# Designing a minibinder for a HypC/HybG/HupF family chaperone

The target is a HypC/HybG/HupF family hydrogenase formation chaperone from a Chloroflexota bacterium.

Target sequence: MCLVLPSRVVALGDNQVEVELADGQRAVVDATLKPDLSVGDYVLVDRGIVVDSIAADEAQVILSMYREIGELLEAEDARA

Starting binder sequence: SFLKYLSKMSPREAREFFYMAKQMLEKMIREAEESGDEEKVKRYKRIFKILKRQFAKFEEEHEELEEEQ

Co-folded model of the target and the binder:
């Protein structure tokens, strides 16, 4: 499944960055395709590789929207 | 916790999620246009493009494209 959540860059390395995932966990991912990242940037990660970057305000909208939808879907399933 | 739920969705749940996200974004764009907030319109359209690309990739993987010999 390929629903990609924005992740925040928290540390920089050589061709890698450490990101904070939407659930608060941290991961080190391959940033070779996006060499110009800075701490505080948001990225889309696919299978451990940074494939795009997005503005922080865009990332916040995406995360808020996904949270709202996820809560609605979870509530519908909870009546089972 | 709800974001963790999103990372584990079935294909059916993901399709439903995308449909709801699409409707929400279309509404947000229309409202921003009506309010004359050009910055929001630009932002939401960019987000919608990202979402469409992610969904197109999801459909490709689910469809199992080209299972021909």
């Amino acid at each position: 499944m390929c629903l990609v959540l924005p992740s925040r860059v928290v540390a920089l390395g050589d061709n890698q960055v450490e990101v904070e995932l939407a659930d608060g966990q941290r991961a080190v991912v391959d940033a070779t395709l996006k060499p110009d990242l800075s701490v505080g940037d948001y990225v889309l990660v696919d299978r451990g590789i940074v494939v795009d970057s997005i503005a922080a305000d865009e990332a916040q909208v995406i995360l808020s929207m996904y949270r709202e939808i996820g809560e609605l879907l979870e509530a519908e399933d909870a009546r089972a | 916790s709800f974001l963790k739920y999103l990372s584990k969705m079935s294909p059916r749940e993901a399709r439903e999620f995308f449909y709801m996200a699409k409707q929400m974004l279309e509404k947000m764009i229309r409202e921003a246009e009506e309010s004359g907030d050009e910055e929001k319109v630009k932002r939401y359209k960019r987000i919608f493009k990202i979402l469409k690309r992610q969904f197109a990739k999801f459909e490709e993987e689910h469809e199992e494209l080209e299972e021909e010999q």

All structures and binding outcomes here are computed predictions, not laboratory measurements.

## Design 1

Q: The binder's Glu16 rests against target Leu73, near the like-charged Glu76. Does arginine in its place sacrifice binding strength?

A: No, predicted strength is preserved. Arg16 keeps Leu73 and forms a salt bridge with target Asp77, but the better charge match brings no clear gain. The starting binder remains the working design.

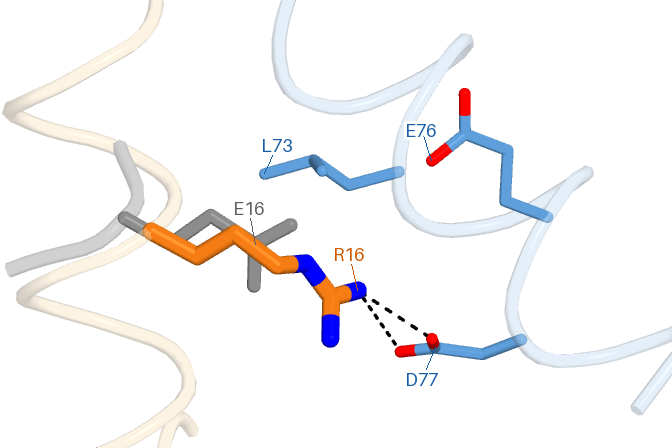
Arginine in place of Glu16 near Leu73, Glu76 and Asp77, with the old side chain gray, the new one orange and target residues blue. Each close-up shows one of several predicted models, with close polar atoms joined by dashes; the text counts only contacts that most of the models share.

## Design 2

Q: The binder's Ala14 touches target Met1. Does methionine in its place reduce affinity?

A: No, predicted affinity increases. Met14 reaches target Leu3, and binder Glu61 now meets Met1. The longer nonpolar side chain probably covers the target's hydrophobic N-terminus better. This becomes the working design.

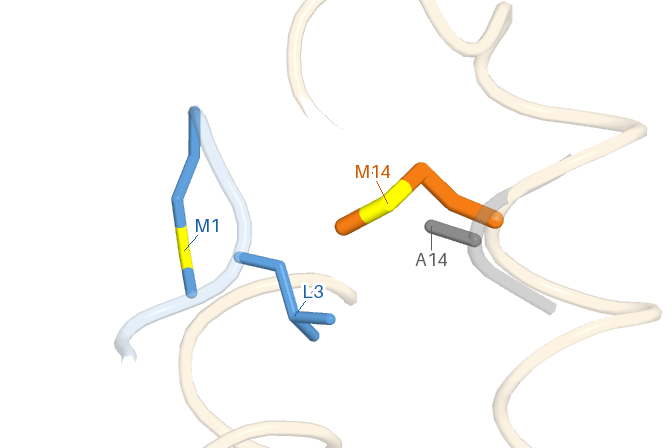
Methionine in place of Ala14, beside target Met1 and Leu3.

## Design 3

Q: Binder Phe2 contacts target Tyr66, Arg67 and Gly70; Glu16 contacts Leu73; and Met24 contacts Met65, Glu68 and Ile69. With tryptophan in place of Phe2 and arginine in place of both Glu16 and Met24, does the variant bind less well than the working design?

A: No, it is predicted to bind better. Trp2 keeps the same partners, Arg16 pairs with target Glu76, and Arg24 lies along Met65 and Ile69. A larger ring and more positive charge may suit this acidic helix, though no single substitution can take the credit. All three carry forward.

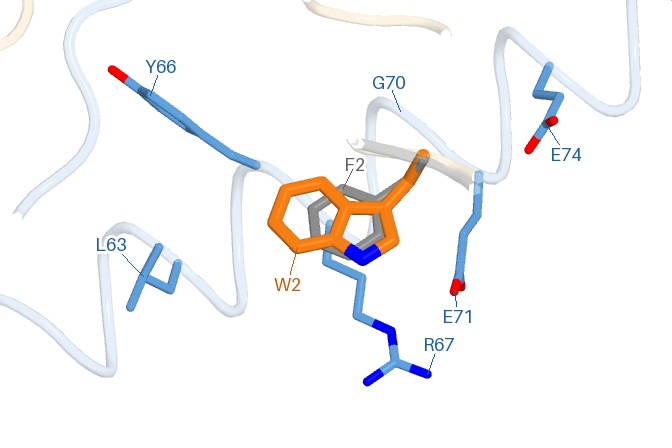
Tryptophan in place of Phe2, near target Tyr66, Arg67 and Gly70.

## Design 4

Q: Binder Glu13 sits near the like-charged target Asp77, and Leu51 touches target Tyr66. Would glutamine in place of Glu13, with phenylalanine in place of Leu51, be preferred over the working design?

A: Yes, modelled binding is better. Gln13 hydrogen-bonds to Asp77, Phe51 only grazes Tyr66, and binder Arg24 gains a salt bridge with target Glu68. Relief of repulsion is a plausible reason, although neither substitution is tested alone. Both are kept.

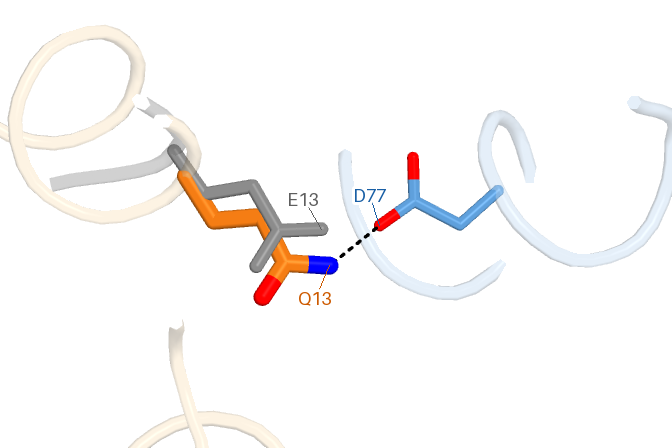
Glutamine in place of Glu13, beside target Asp77.

## Design 5

Q: Binder Arg16 pairs with target Glu76 and Asp77, and Lys57 with target Asp46. Should I expect phenylalanine in place of both to leave binding intact, or change it?

A: Expect a change for the worse. Phe16 keeps Leu73, while Phe57 merely brushes target Met1 and Arg47. The salt bridges vanish, and binder Phe58 loses Met1. Rings may fit these charged surroundings poorly. The working design stands.

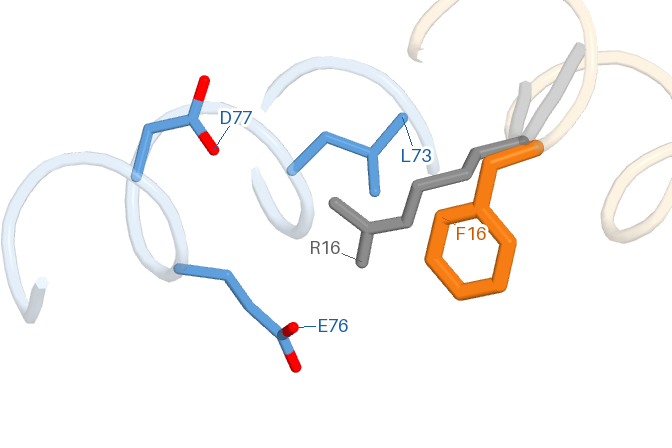
Phenylalanine in place of Arg16, near target Leu73, Glu76 and Asp77.

## Design 6

Q: Binder Arg43 forms a salt bridge with target Asp57, and Ile47 contacts target Glu58, Val61 and Ile62. Should I expect valine in place of both to boost binding?

A: Yes, a boost is predicted. Val43 touches Asp57 and Glu58 without a salt bridge, and Val47 keeps the old partners. Binder Arg46 gains a salt bridge with target Asp52, and Ile50 reaches Ile62. Smaller side chains may let the binder's third helix settle closer. This becomes the working design.

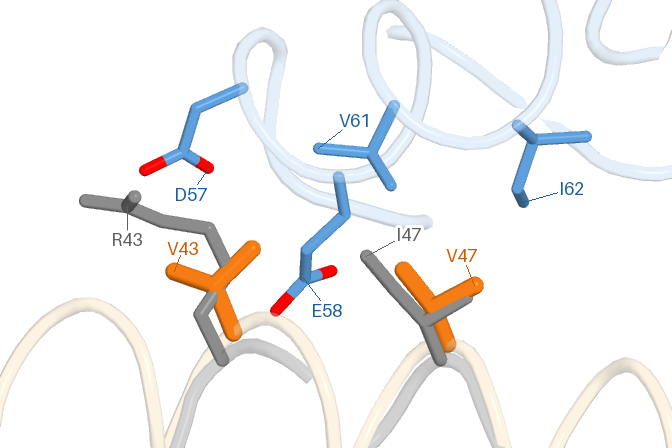
Valine in place of Arg43 and Ile47, facing target Asp57, Glu58, Val61 and Ile62.

## Design 7

Q: Binder Ser1 grazes target Glu74, and Arg16 contacts Leu73 and pairs with Glu76. Does valine in place of Ser1, with tyrosine in place of Arg16, sacrifice binding strength?

A: Yes, predicted strength falls sharply. Val1 remains marginal, and Tyr16 keeps Leu73 but loses the salt bridge. A ring may again suit this acidic edge poorly, though Val1 could share the blame. Neither is kept.

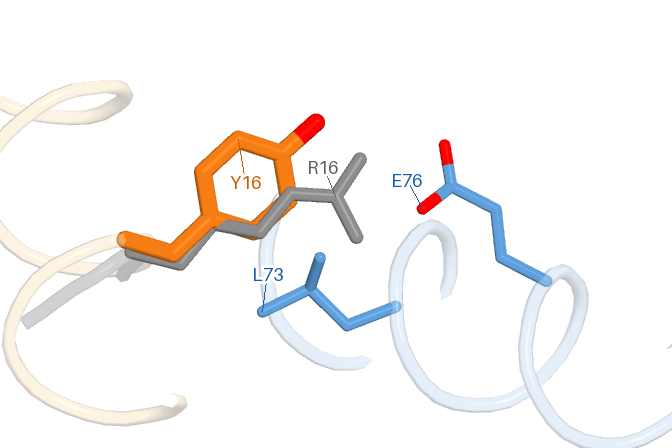
Tyrosine in place of Arg16, near target Leu73 and Glu76.

## Design 8

Q: Binder Phe58 lies against target Met1. Does aspartate in its place reduce affinity?

A: Yes, predicted affinity decreases. Asp58 still touches Met1, but binder Glu61 loses its contact and backbone hydrogen bond with that residue. A small charged group probably shelters methionine less well than a ring does. Phe58 stays.

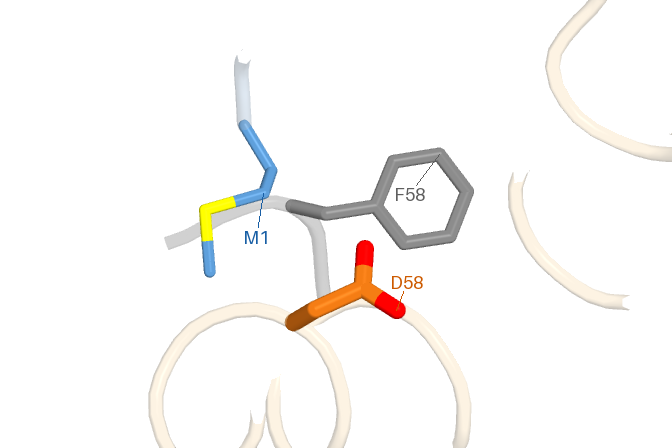
Aspartate in place of Phe58, beside target Met1.

## Design 9

Q: Binder Ser1 grazes target Glu74, Tyr44 contacts Val61, and Arg53 pairs with Asp52. With tyrosine in place of Ser1, methionine in place of Tyr44 and histidine in place of Arg53, does the variant bind less well than the working design?

A: Yes, far less well in the prediction. Tyr1 skims target Asp23 and Glu74, Met44 keeps Val61, and His53 finds no lasting partner. The lost salt bridge may matter, as may a weaker hold on target Met1. All three are dropped.

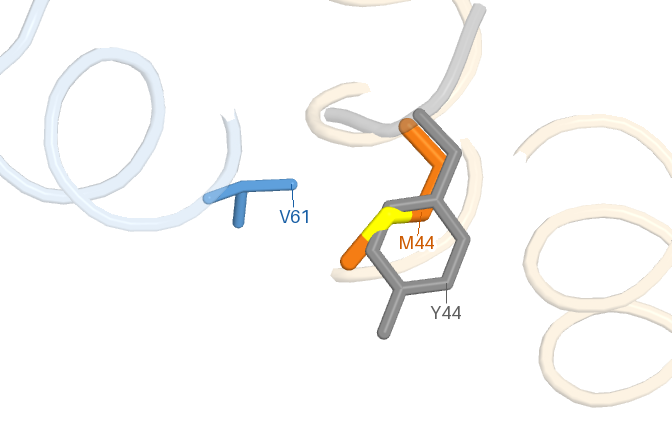
Methionine in place of Tyr44, beside target Val61.

## Design 10

Q: Binder Phe18 contacts target Met1 and Leu3, Leu25 contacts Met65, and Phe58 contacts Met1. Would lysine in place of Phe18, isoleucine in place of Leu25 and aspartate in place of Phe58 be preferred?

A: No, the working design is predicted to bind better, and stays. Ile25 and Asp58 keep their partners, but Lys18 disengages, and binder Gln54 and Glu61 lose Met1. Asp58 is unfavorable alone, so it may account for the decline.

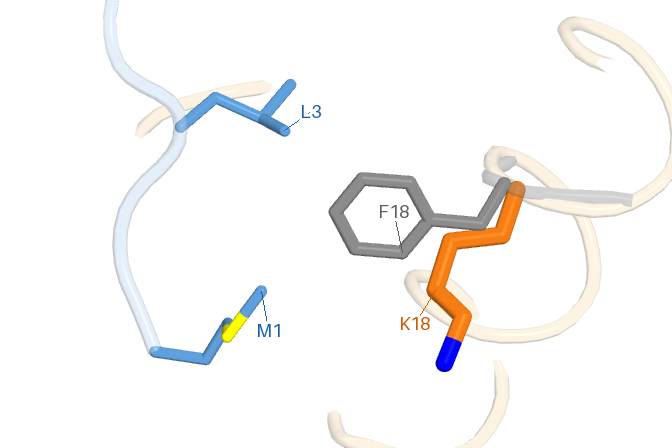
Lysine in place of Phe18, with target Met1 and Leu3.

## Design 11

Q: Binder Val43 contacts target Asp57 and Glu58, Phe51 grazes Tyr66, and Lys57 pairs with Asp46. Should I expect asparagine in place of Val43, with tyrosine in place of both Phe51 and Lys57, to leave binding intact, or change it?

A: Expect a large change for the worse. Asn43 keeps only target Asp57, and neither tyrosine engages the target consistently. The third helix probably sits less snugly, though the cause cannot be isolated. None is kept.

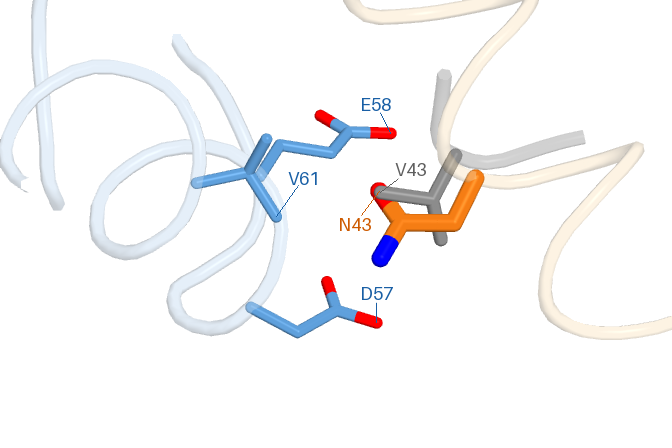
Asparagine in place of Val43, near target Asp57, Glu58 and Val61.

## Design 12

Q: Binder Lys22 has no regular target partner, and Met28 brushes target Val61 and Met65. Should I expect leucine in place of Lys22, with lysine in place of Met28, to boost binding?

A: No, expect a decline. Leu22 remains unengaged, while Lys28 meets Met65 and binder Arg24 loses it. A charge beside this nonpolar patch may be unwelcome. The working design stands.

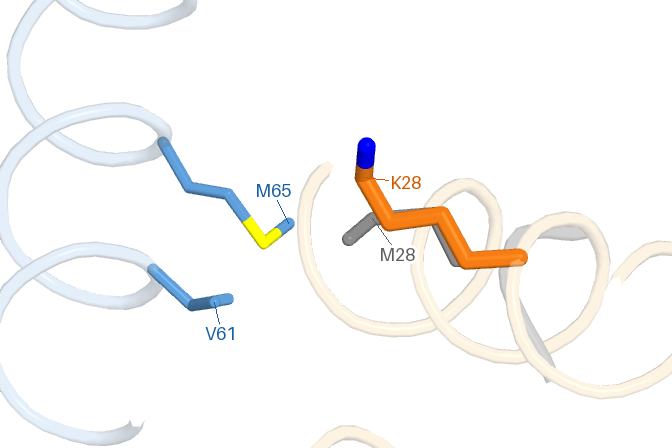
Lysine in place of Met28, near target Val61 and Met65.

## Design 13

Q: Binder Met20 contacts target Ile69 and Leu73, and Phe58 contacts Met1. Does phenylalanine in place of Met20, with leucine in place of Phe58, sacrifice binding strength?

A: Yes, predicted strength drops. Both keep their partners, but binder Phe18 and Gln54 lose Met1. Shape may therefore matter as well as hydrophobicity. Neither carries forward.

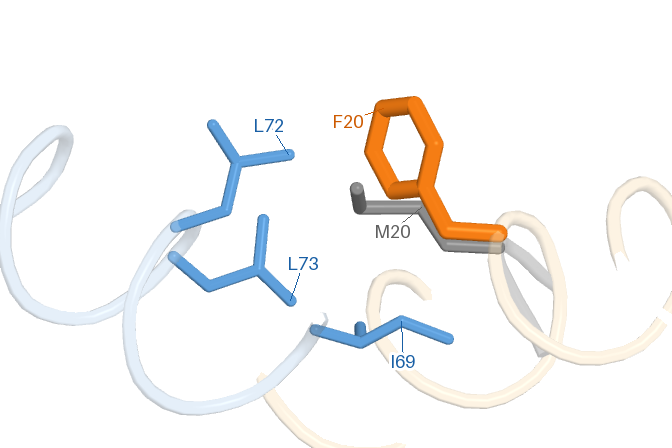
Phenylalanine in place of Met20, near target Ile69, Leu72 and Leu73.

## Design 14

Q: Binder Met9 skims target Leu3, and Phe48 makes no consistent target contact. Does leucine in place of both reduce affinity?

A: Yes, computed affinity decreases. Leu9 meets Leu3 more firmly, binder Leu6 gains target Tyr66 and Gly70, and Leu48 stays unengaged. These contacts do not explain the decline. Both substitutions are dropped.

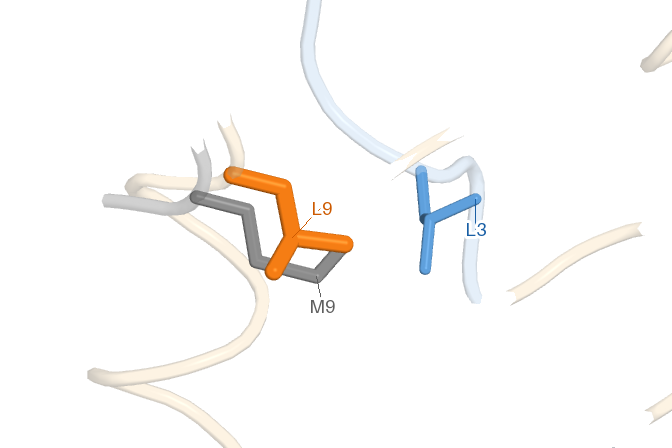
Leucine in place of Met9, beside target Leu3.

## Design 15

Q: Binder Trp2 contacts target Tyr66 and Arg67, and Arg53 pairs with Asp52. With tyrosine in place of both, does the variant bind less well than the working design?

A: Yes, it is predicted to bind less well. Tyr2 touches target Arg67, Gly70 and Glu71 but leaves Tyr66, and Tyr53 gives up the salt bridge. Either loss could be responsible. The working design stands.

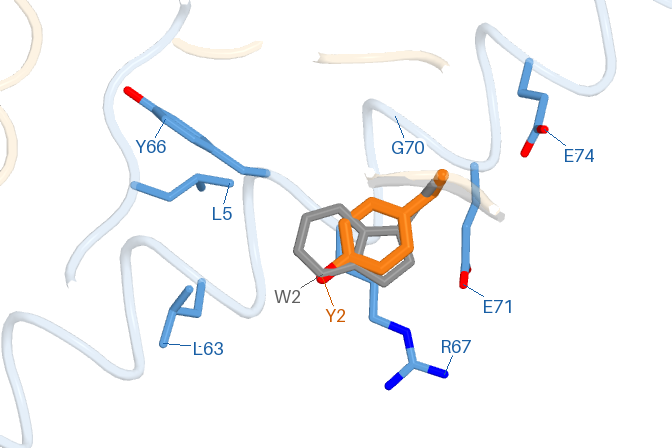
Tyrosine in place of Trp2, near target Tyr66, Arg67, Gly70 and Glu71.

## Design 16

Q: Binder Met14 touches target Met1, and Lys57 pairs with Asp46. Would glutamine in place of Met14, with alanine in place of Lys57, be preferred over the working design?

A: No; neither is predicted to bind clearly better, so the working design stays. Gln14 disengages and other Met1 contacts fade, but binder Ala57 and Phe58 meet target Cys2, and Gln54 hydrogen-bonds to Tyr66. These gains may offset the losses, including the salt bridge.

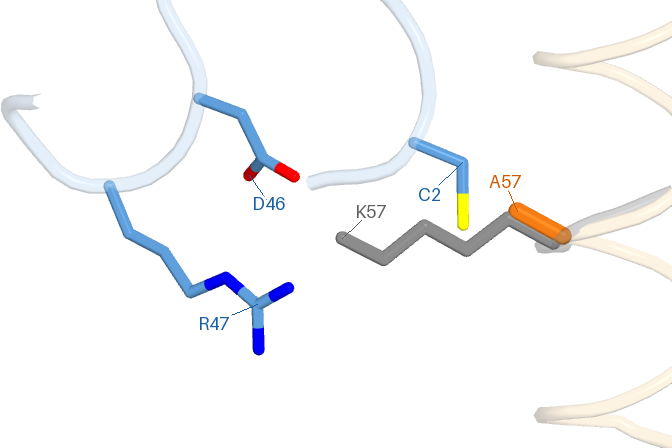
Alanine in place of Lys57, near target Cys2, Asp46 and Arg47.

## What this target wants from a binder

Design 6 is the best overall, with a confidently modelled interface and far better predicted binding than the start. Its substitutions are Trp2, Gln13, Met14, Arg16, Arg24, Val43, Val47 and Phe51.

Final sequence: SWLKYLSKMSPRQMRRFFYMAKQRLEKMIREAEESGDEEKVKVYKRVFKIFKRQFAKFEEEHEELEEEQ

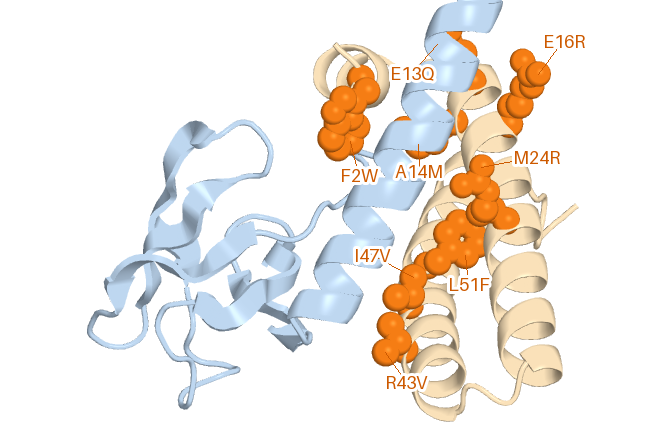
The final complex, with the target pale blue, the binder pale orange and side chains that differ from the start as orange spheres.

The predictions favor nonpolar cover for the target's Met1 and Leu3, supplied by binder Met14, Phe17, Phe18 and Phe58. Along the target's long helix, they favor binder Trp2, Phe17, Met20, Leu25 and Tyr44 against the stripe of Val61, Met65, Tyr66, Ile69 and Leu73, with compact valines at binder positions 43 and 47.

Around the acidic rim, they favor neutral or positive partners: binder Gln13 for target Asp77, Arg16 for Glu76, Arg24 for Glu68, and Arg46 and Arg53 for Asp52. A salt bridge is no guarantee, however: Arg16 alone changes little, and those of binder Arg43 and Lys57 can be lost without predicted cost when accompanied by another substitution.

The predictions argue against aspartate at binder position 58 and, less directly because other substitutions come with them, against aromatic rings at positions 16, 53 and 57 and lysine at 18 or 28.